# Mutating a nanobody against an Arc-like DNA binding domain-containing protein

Target, an Arc-like DNA binding domain-containing protein from Lactobacillaceae: MAEDKKKFLLRLDQDLYDHLSETAQQKNRSINAHIEHILEESVKGKSFEQRQITGQVVNGKDIDQNTGLVQVRGIYYRYLTSDNSLAEEAAQYAIVDAVGNILTLRKI

Starting nanobody, numbered sequentially: QVQLVESGGGVVQPGRSLRLSCAASGFTADIKIMGWYRQAPGKQRELVARIRLDFGRTNYADSVKGRFTISRDNSKNTMYLQMNSLKPEDTAVYYCAAVDYKSLPNPEIHWGQGTQVTVSS

Co-folded model of the target and the binder:
């Protein structure tokens, strides 16, 4: 009664649920509290980590176009290219956006 | 078990079209990317076209952009490659591939057996 919350059914891919459950446990949060925290950060704007990664440059050799992953400072992210081109090993890319675990890369 | 079976290859004259199909079975929600690769004799296998299943976005190699179209039948586990304005340099074995994100950061890539495309006059 002191606090009303909207309830709805959320259906998630199993791999997304498993990841959220694992990270919630690592932060000592229930799955609901963890999801709410992530949504609050998204509504308020980009996360601190996302703001720090935008503007960095990745070398094309750190992009694995076959798997759709890019490595940035030892961490693997999914990626999109801003022009929908295939990544080129000899090129460089600026990170122009980050939403969750997905980076948008622009060839420079 | 993920299985991919290509079909639709053949011998055609330059300027003609072919449509490749990739029938998939055993897919789980962890399959996030499908693509077409090709390997010409004496060359390394190269990615030709890719579709991201969860985003619907497509990517093409520069050498086929505007001539090839990758697509997927959402009601079936079948991916297509429409190849128009074929050139002799498109001659290769074409492979269907699917990328499985079950074991990140080391995704597994599943391959079909390949189908031959030969473009000659």
């Amino acid at each position: 009664m002191a606090e009303d919350k909207k309830k709805f059914l959320l259906r998630l891919d199993q791999d997304l649920y498993d990841h959220l459950s694992e990270t919630a446990q690592q932060k000592n949060r229930s799955i609901n509290a963890h999801i709410e925290h992530i949504l609050e950060e998204s509504v308020k704007g980009k996360s601190f980590e996302q703001r720090q990664i935008t503007g960095q440059v990745v070398n094309g050799k750190d992009i694995d176009q076959n798997t759709g992953l890019v490595q940035v400072r030892g961490i693997y992210y999914r990626y999109l290219t801003s022009d929908n081109s295939l990544a080129e090993e000899a090129a460089q890319y600026a990170i122009v956006d980050a939403v969750g675990n997905i980076l948008t890369l622009r060839k420079i | 078990q993920v299985q991919l079976v290509e079909s639709g290859g053949g011998v055609v004259q330059p300027g003609r079209s072919l449509r490749l199909s990739c029938a998939a079975s055993g897919f789980t929600a962890d399959i996030k990317i499908m693509g077409w690769y090709r390997q010409a004799p004496g060359k390394q296998r190269e990615l030709v076209a890719r579709i991201r299943l969860d985003f619907g976005r497509t990517n093409y190699a520069d050498s086929v952009k505007g001539r090839f179209t990758i697509s997927r039948d959402n009601s079936k586990n079948t991916m297509y490659l429409q190849m128009n304005s074929l050139k002799p340099e498109d001659t290769a074995v074409y492979y269907c591939a699917a990328v499985d994100y079950k074991s990140l950061p080391n995704p597994e890539i599943h391959w079909g057996q390949g189908t031959q495309v030969t473009v000659s006059s």

All structures and mutation effects were computed predictions, not measurements.

## Lys102 to Arg

The binder's Lys102, in CDR3, had no steady target contact. Mutating it to Arg neither helped nor hurt predicted binding, so the starting design remained the running best. Arg kept the positive charge and likewise found no partner.

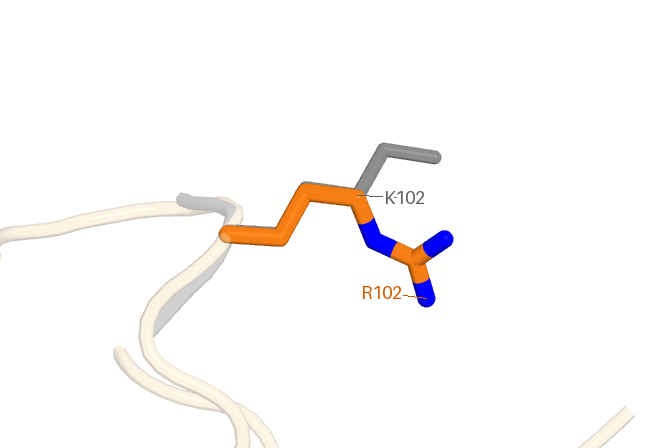
Lys102 to Arg, with the old side chain gray and the new orange; target residues, blue elsewhere, are too distant to appear. These views use one predicted model apiece and draw its polar contacts as dashes; a bond that most other predictions lack is treated as absent in the text.

## Arg52 to Leu, Asp54 to Glu, Val99 to His

In CDR2, Arg52 hydrogen-bonded to the target's Tyr79 backbone and touched Leu80, while Asp54 formed a salt bridge with target Arg78. In CDR3, Val99 lay against target Thr67. Predicted affinity fell far below that of the running best. The variant could not be placed reliably, and no single mutation could be blamed.

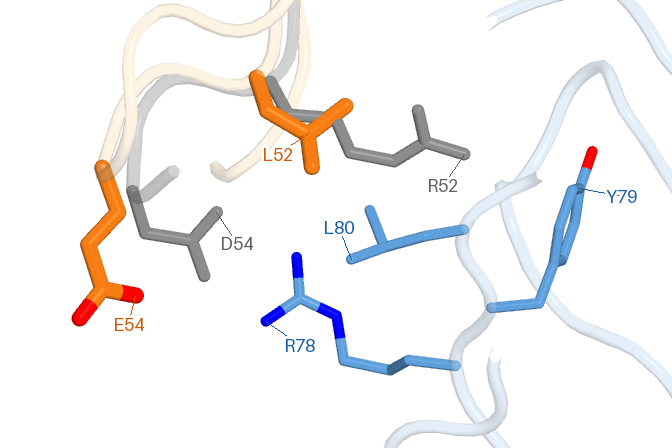
Arg52 to Leu and Asp54 to Glu, overlaid on the earlier pose beside target Arg78, Tyr79 and Leu80.

## Arg50 to Thr, Tyr101 to Thr

Arg50 in CDR2 hydrogen-bonded to target Tyr79 and the Gln65 backbone. Tyr101 in CDR3 bonded to the target backbone at Thr67 and Gly68 and rested against Leu69 and Arg78. The mutations made the modelled binder far less sticky. No dependable pose emerged; perhaps Thr was too short at one or both sites.

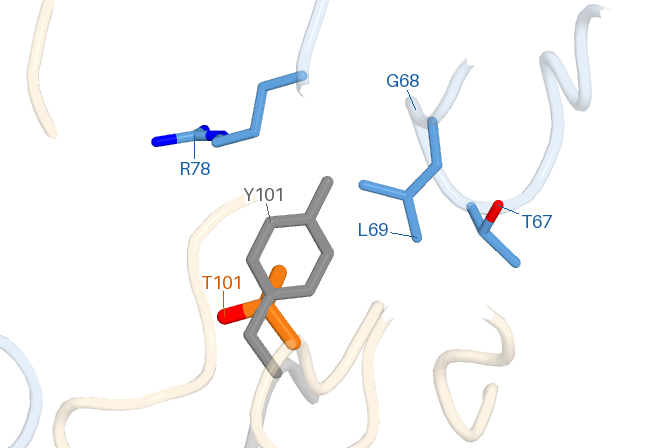
Tyr101 to Thr, overlaid on the earlier pose beside target Thr67, Gly68, Leu69 and Arg78.

## Phe55 to Leu

Phe55 in CDR2 contacted target Arg78, Leu80 and Ile102. With Leu, predicted affinity rose, and this variant became the running best. Leu55 retained the Leu80 and Ile102 contacts, suggesting that a smaller aliphatic group suited this hydrophobic patch.

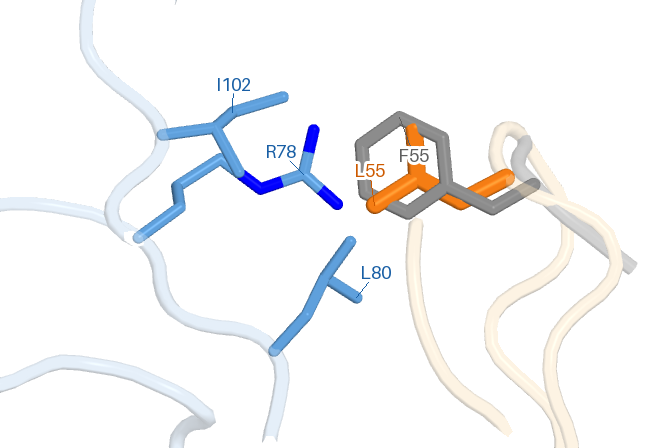
Phe55 to Leu, with target Arg78, Leu80 and Ile102.

## Arg52 to Gln, Arg57 to Gln

Both CDR2 arginines touched target Leu80. Arg52 bonded to the target's Tyr79 backbone, and Arg57 to its Asn84 and Thr81 backbone. The modelled interface became stronger, and both mutations were carried forward.

The glutamines preserved those bonds, and Gln52 added one to target Arg78. Elsewhere, binder Arg50, Leu55 and Asn59 gained contacts with target Leu86, Arg78 and Ser85, respectively. Less positive charge near Arg78 may have helped, though neither mutation was tested alone.

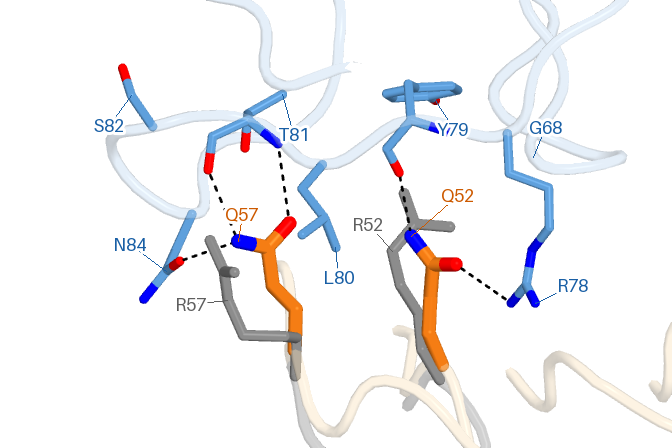
Arg52 to Gln and Arg57 to Gln, with target residues including Arg78, Tyr79, Thr81 and Asn84.

## Tyr101 to Gln, Ile109 to Asn

In CDR3, Tyr101 engaged target Thr67, Gly68, Leu69 and Arg78, while Ile109 leaned on target Asn66. The pair was predicted to weaken binding greatly. Gln101 kept only the Thr67 backbone bond, and Asn109 merely grazed Asn66. Lost packing probably outweighed the contacts gained nearby.

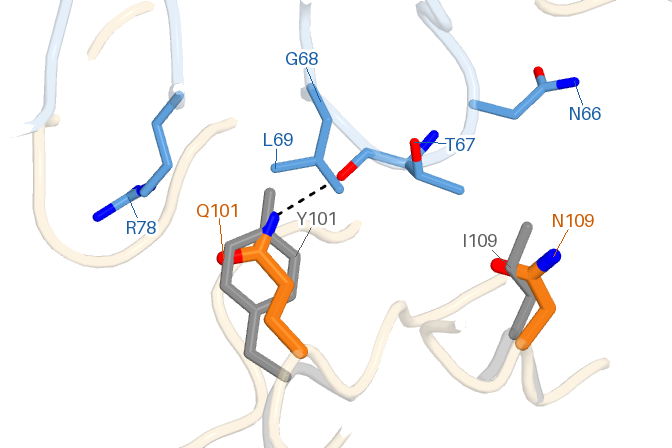
Tyr101 to Gln and Ile109 to Asn, with target Asn66 through Leu69 and Arg78.

## Lys32 to Ala, Ile33 to Tyr, Asn59 to Tyr

In CDR1, Lys32 lay against target Arg78, and Ile33 brushed target Thr67 and Gly68. Asn59 in CDR2 bonded to the target backbone at Asn84 and Ser85 and touched Leu86. The mutations badly hurt predicted binding. With the pose uncertain, contacts could not explain why.

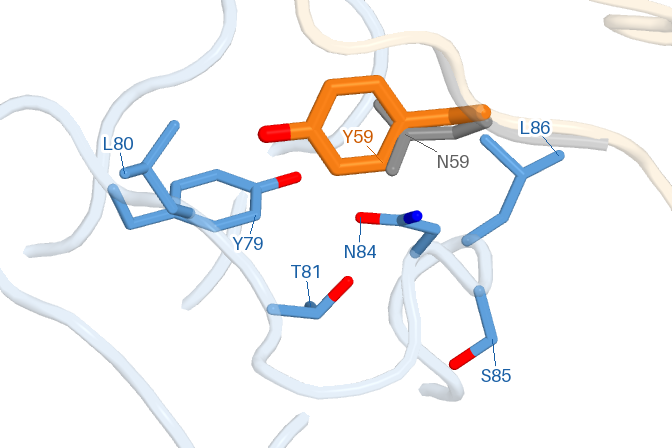
Asn59 to Tyr, with target residues including Asn84, Ser85 and Leu86.

## Lys32 to Asn

This variant changed only Lys32, the binder residue lying against target Arg78. Predicted affinity stood below that of the running best. Asn32 scarcely reached Arg78, and binder Tyr101 lost its hold on target Gly68 and Leu69. Lysine's long, flexible chain may have supported this region despite the like charge.

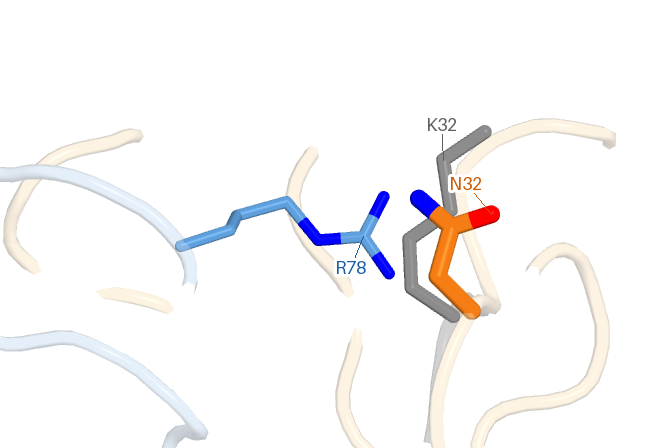
Lys32 to Asn, with target Arg78.

## Gln57 to Ile

The binder's Gln57 touched target Leu80 and bonded to Asn84 and the Thr81 backbone. Ile made the modelled binder less sticky. It kept only the Leu80 contact, and binder Leu55 and Asn59 also lost contacts. The likely cause was that Ile's side chain cannot form hydrogen bonds.

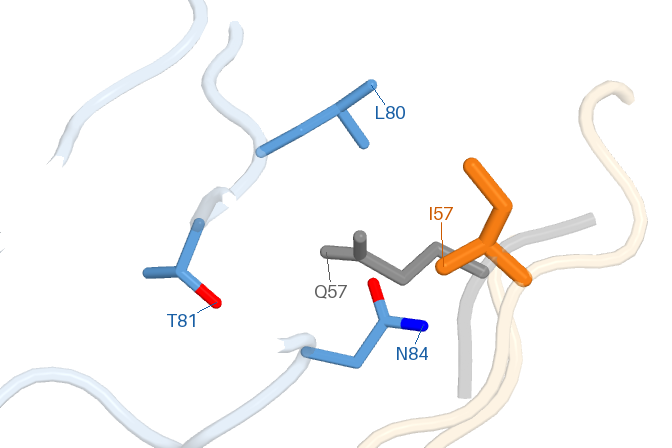
Gln57 to Ile, with target Leu80, Thr81 and Asn84.

## Ala29 to Ser, Leu53 to Ile

Neither Ala29 in CDR1 nor Leu53 in CDR2 consistently touched the target. Predicted affinity stayed about level, and the mutations were not kept. The replacements also lacked steady contacts, which probably explained the indifference.

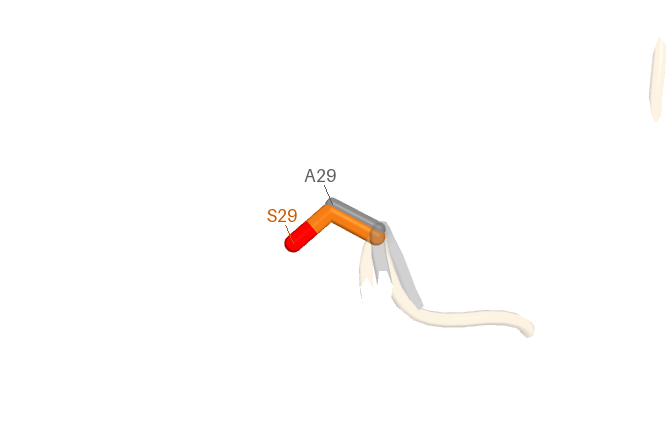
Ala29 to Ser, with the old binder overlaid on the new pose and no target residue near enough to draw.

## Gln57 to Trp, Val99 to Asn

Binder Gln57 bonded to target Thr81 and Asn84, while Val99 rested on target Thr67. The modelled interface became much weaker. Asn99 gained bonds to the target's Asn66 and Thr67 backbone, but Trp57 touched only target Leu80, and the pose shifted. The new bonds apparently could not offset the disruption.

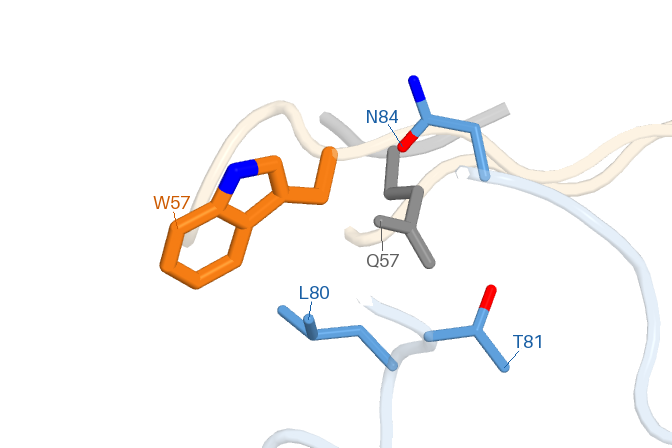
Gln57 to Trp, with target Leu80, Thr81 and Asn84.

## Pro105 to Ser

Pro105 in CDR3 sat against target Tyr76. Ser was predicted to weaken binding. It still touched Tyr76, but other contacts disappeared, including binder Tyr101's bond to target Gly68. Proline's rigidity may have held the loop in a useful shape.

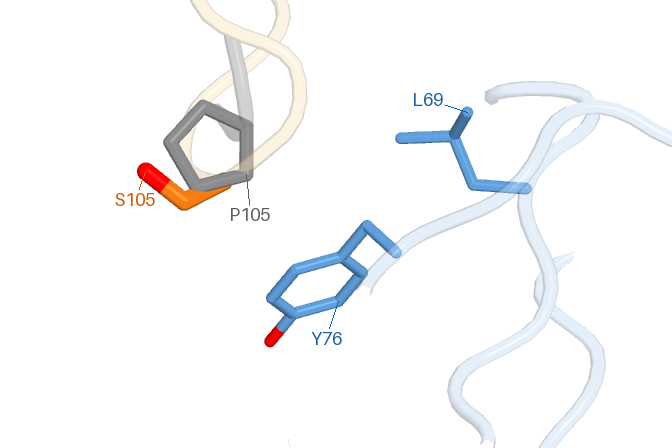
Pro105 to Ser, with target Leu69 and Tyr76.

## Leu55 to Phe, Gln57 to Arg, Tyr101 to Trp

Binder Leu55 and Gln57, both touching target Leu80, reverted to their starting residues, while Tyr101, bonded to target Thr67 and Gly68, became Trp. This severely hurt predicted binding, and no reliable pose remained. The starting design had accommodated Phe55 and Arg57, so the bulkier Trp was a plausible but unproven cause.

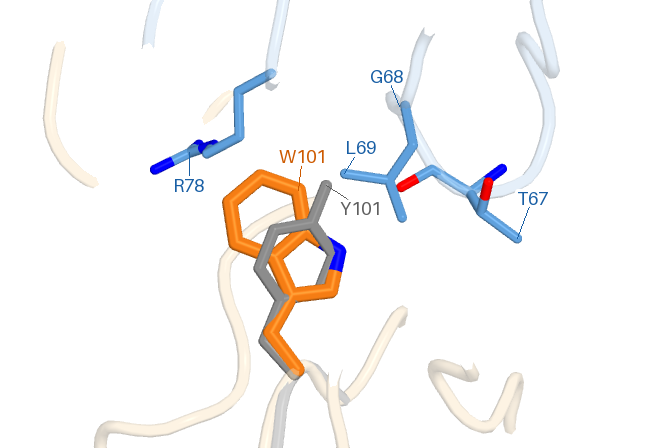
Tyr101 to Trp, overlaid on the earlier pose beside target Thr67, Gly68, Leu69 and Arg78.

## Ile33 to Glu

Binder Ile33 only skimmed target Thr67 and Gly68. With Glu, predicted affinity dropped below that of the running best. Glu33 grazed target Arg78 without forming a salt bridge, while binder Gln52 and Tyr101 lost their bonds to Arg78 and Gly68, respectively. The charge may have disturbed these neighbours.

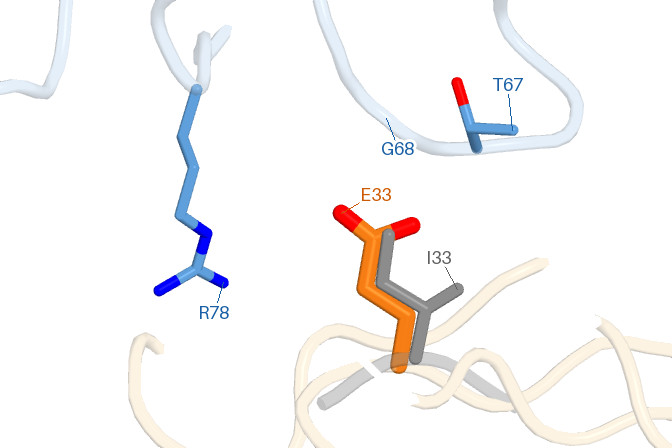
Ile33 to Glu, with target Thr67, Gly68 and Arg78.

## Lys32 to Trp, Gln52 to Val

Binder Lys32 touched target Arg78, and Gln52 bonded to both Arg78 and the target's Tyr79 backbone. The modelled binder became far less sticky. Trp32 reached target Arg78 and Ile102, and Val52 met target Leu80, but Gln52's bonds and binder Asp54's salt bridge vanished. Hydrophobic contact seemed a poor substitute for that polar network.

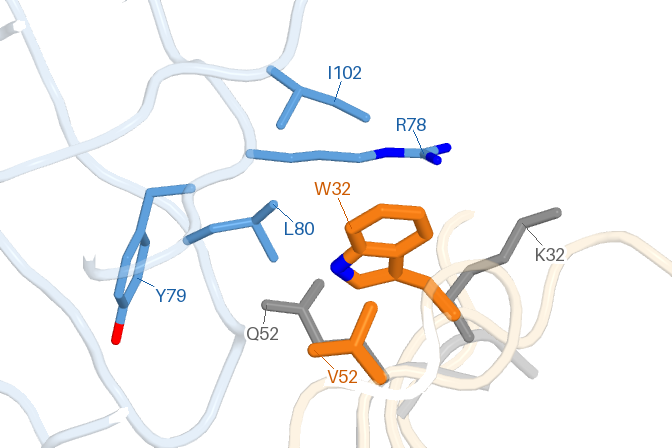
Lys32 to Trp and Gln52 to Val, with target Arg78, Tyr79, Leu80 and Ile102.

## Thr58 to Ile, Asn59 to Ser, Lys102 to Arg

In CDR2, Thr58 brushed target Asn84, while Asn59 bonded to the target's Asn84 and Ser85 backbone and touched Leu86. Binder Lys102 had no steady partner. Predicted affinity went up, making this the running best. Ser59 kept the Asn84 and Leu86 contacts but lost Ser85, and the other replacements added none. The contacts did not explain the gain.

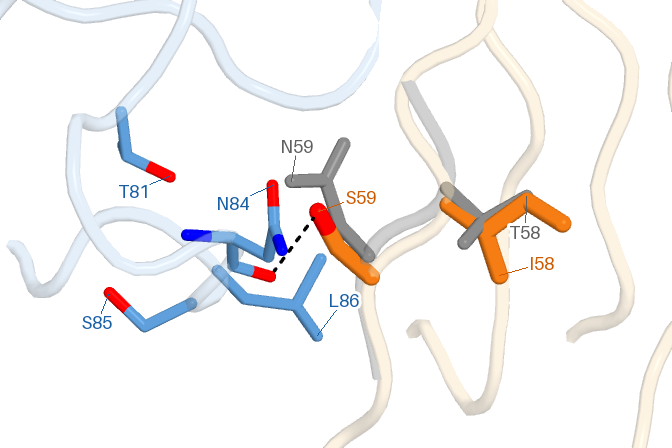
Thr58 to Ile and Asn59 to Ser, with target Thr81, Asn84, Ser85 and Leu86.

## Ile109 to Leu

Ile109 in CDR3 rested against target Asn66. Leu was predicted to leave binding about as it was and was not kept. It only brushed target Asn66 and Thr67, suggesting that close packing here was not essential.

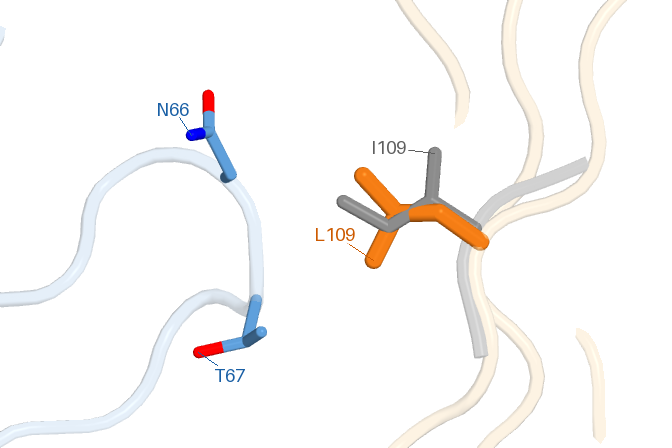
Ile109 to Leu, with target Asn66 and Thr67.

## The overall best design

The best design carried Arg52 to Gln, Phe55 to Leu, Arg57 to Gln, Thr58 to Ile, Asn59 to Ser and Lys102 to Arg. It was predicted to bind far better than the start, with a confidently modelled interface.

Final sequence: QVQLVESGGGVVQPGRSLRLSCAASGFTADIKIMGWYRQAPGKQRELVARIQLDLGQISYADSVKGRFTISRDNSKNTMYLQMNSLKPEDTAVYYCAAVDYRSLPNPEIHWGQGTQVTVSS

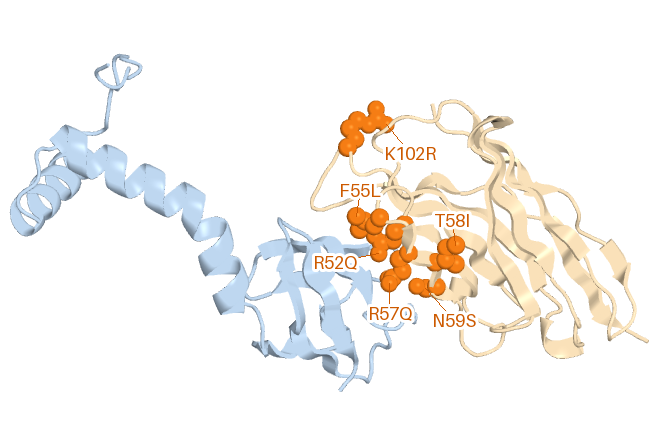
The final complex, with the target pale blue, the binder pale orange and mutated side chains as orange spheres.

## What this target wants from a binder

In CDR2, the predictions favored hydrogen bonding around a small hydrophobic patch. Neutral Gln52 and Gln57 bonded along the target's Arg78 to Thr81 strand, acidic Asp54 paired with Arg78, and aliphatic Leu55 covered target Leu80 and Ile102. Binder Arg50 and Ser59 added bonds to target Gln65, Tyr79 and Asn84.

In CDR3, they favored Tyr101, which combined ring packing with bonds to the target backbone, and rigid Pro105. In CDR1, they preferred long Lys32 to Asn and uncharged Ile33 to Glu. Framework Tyr37 and Leu47 and CDR3 Pro107 also made contacts but were never varied.

The predictions argued against hydrophobic replacements at binder positions 52 and 57 and against replacing Val99 or Tyr101, although of these only Gln57 to Ile was tested alone.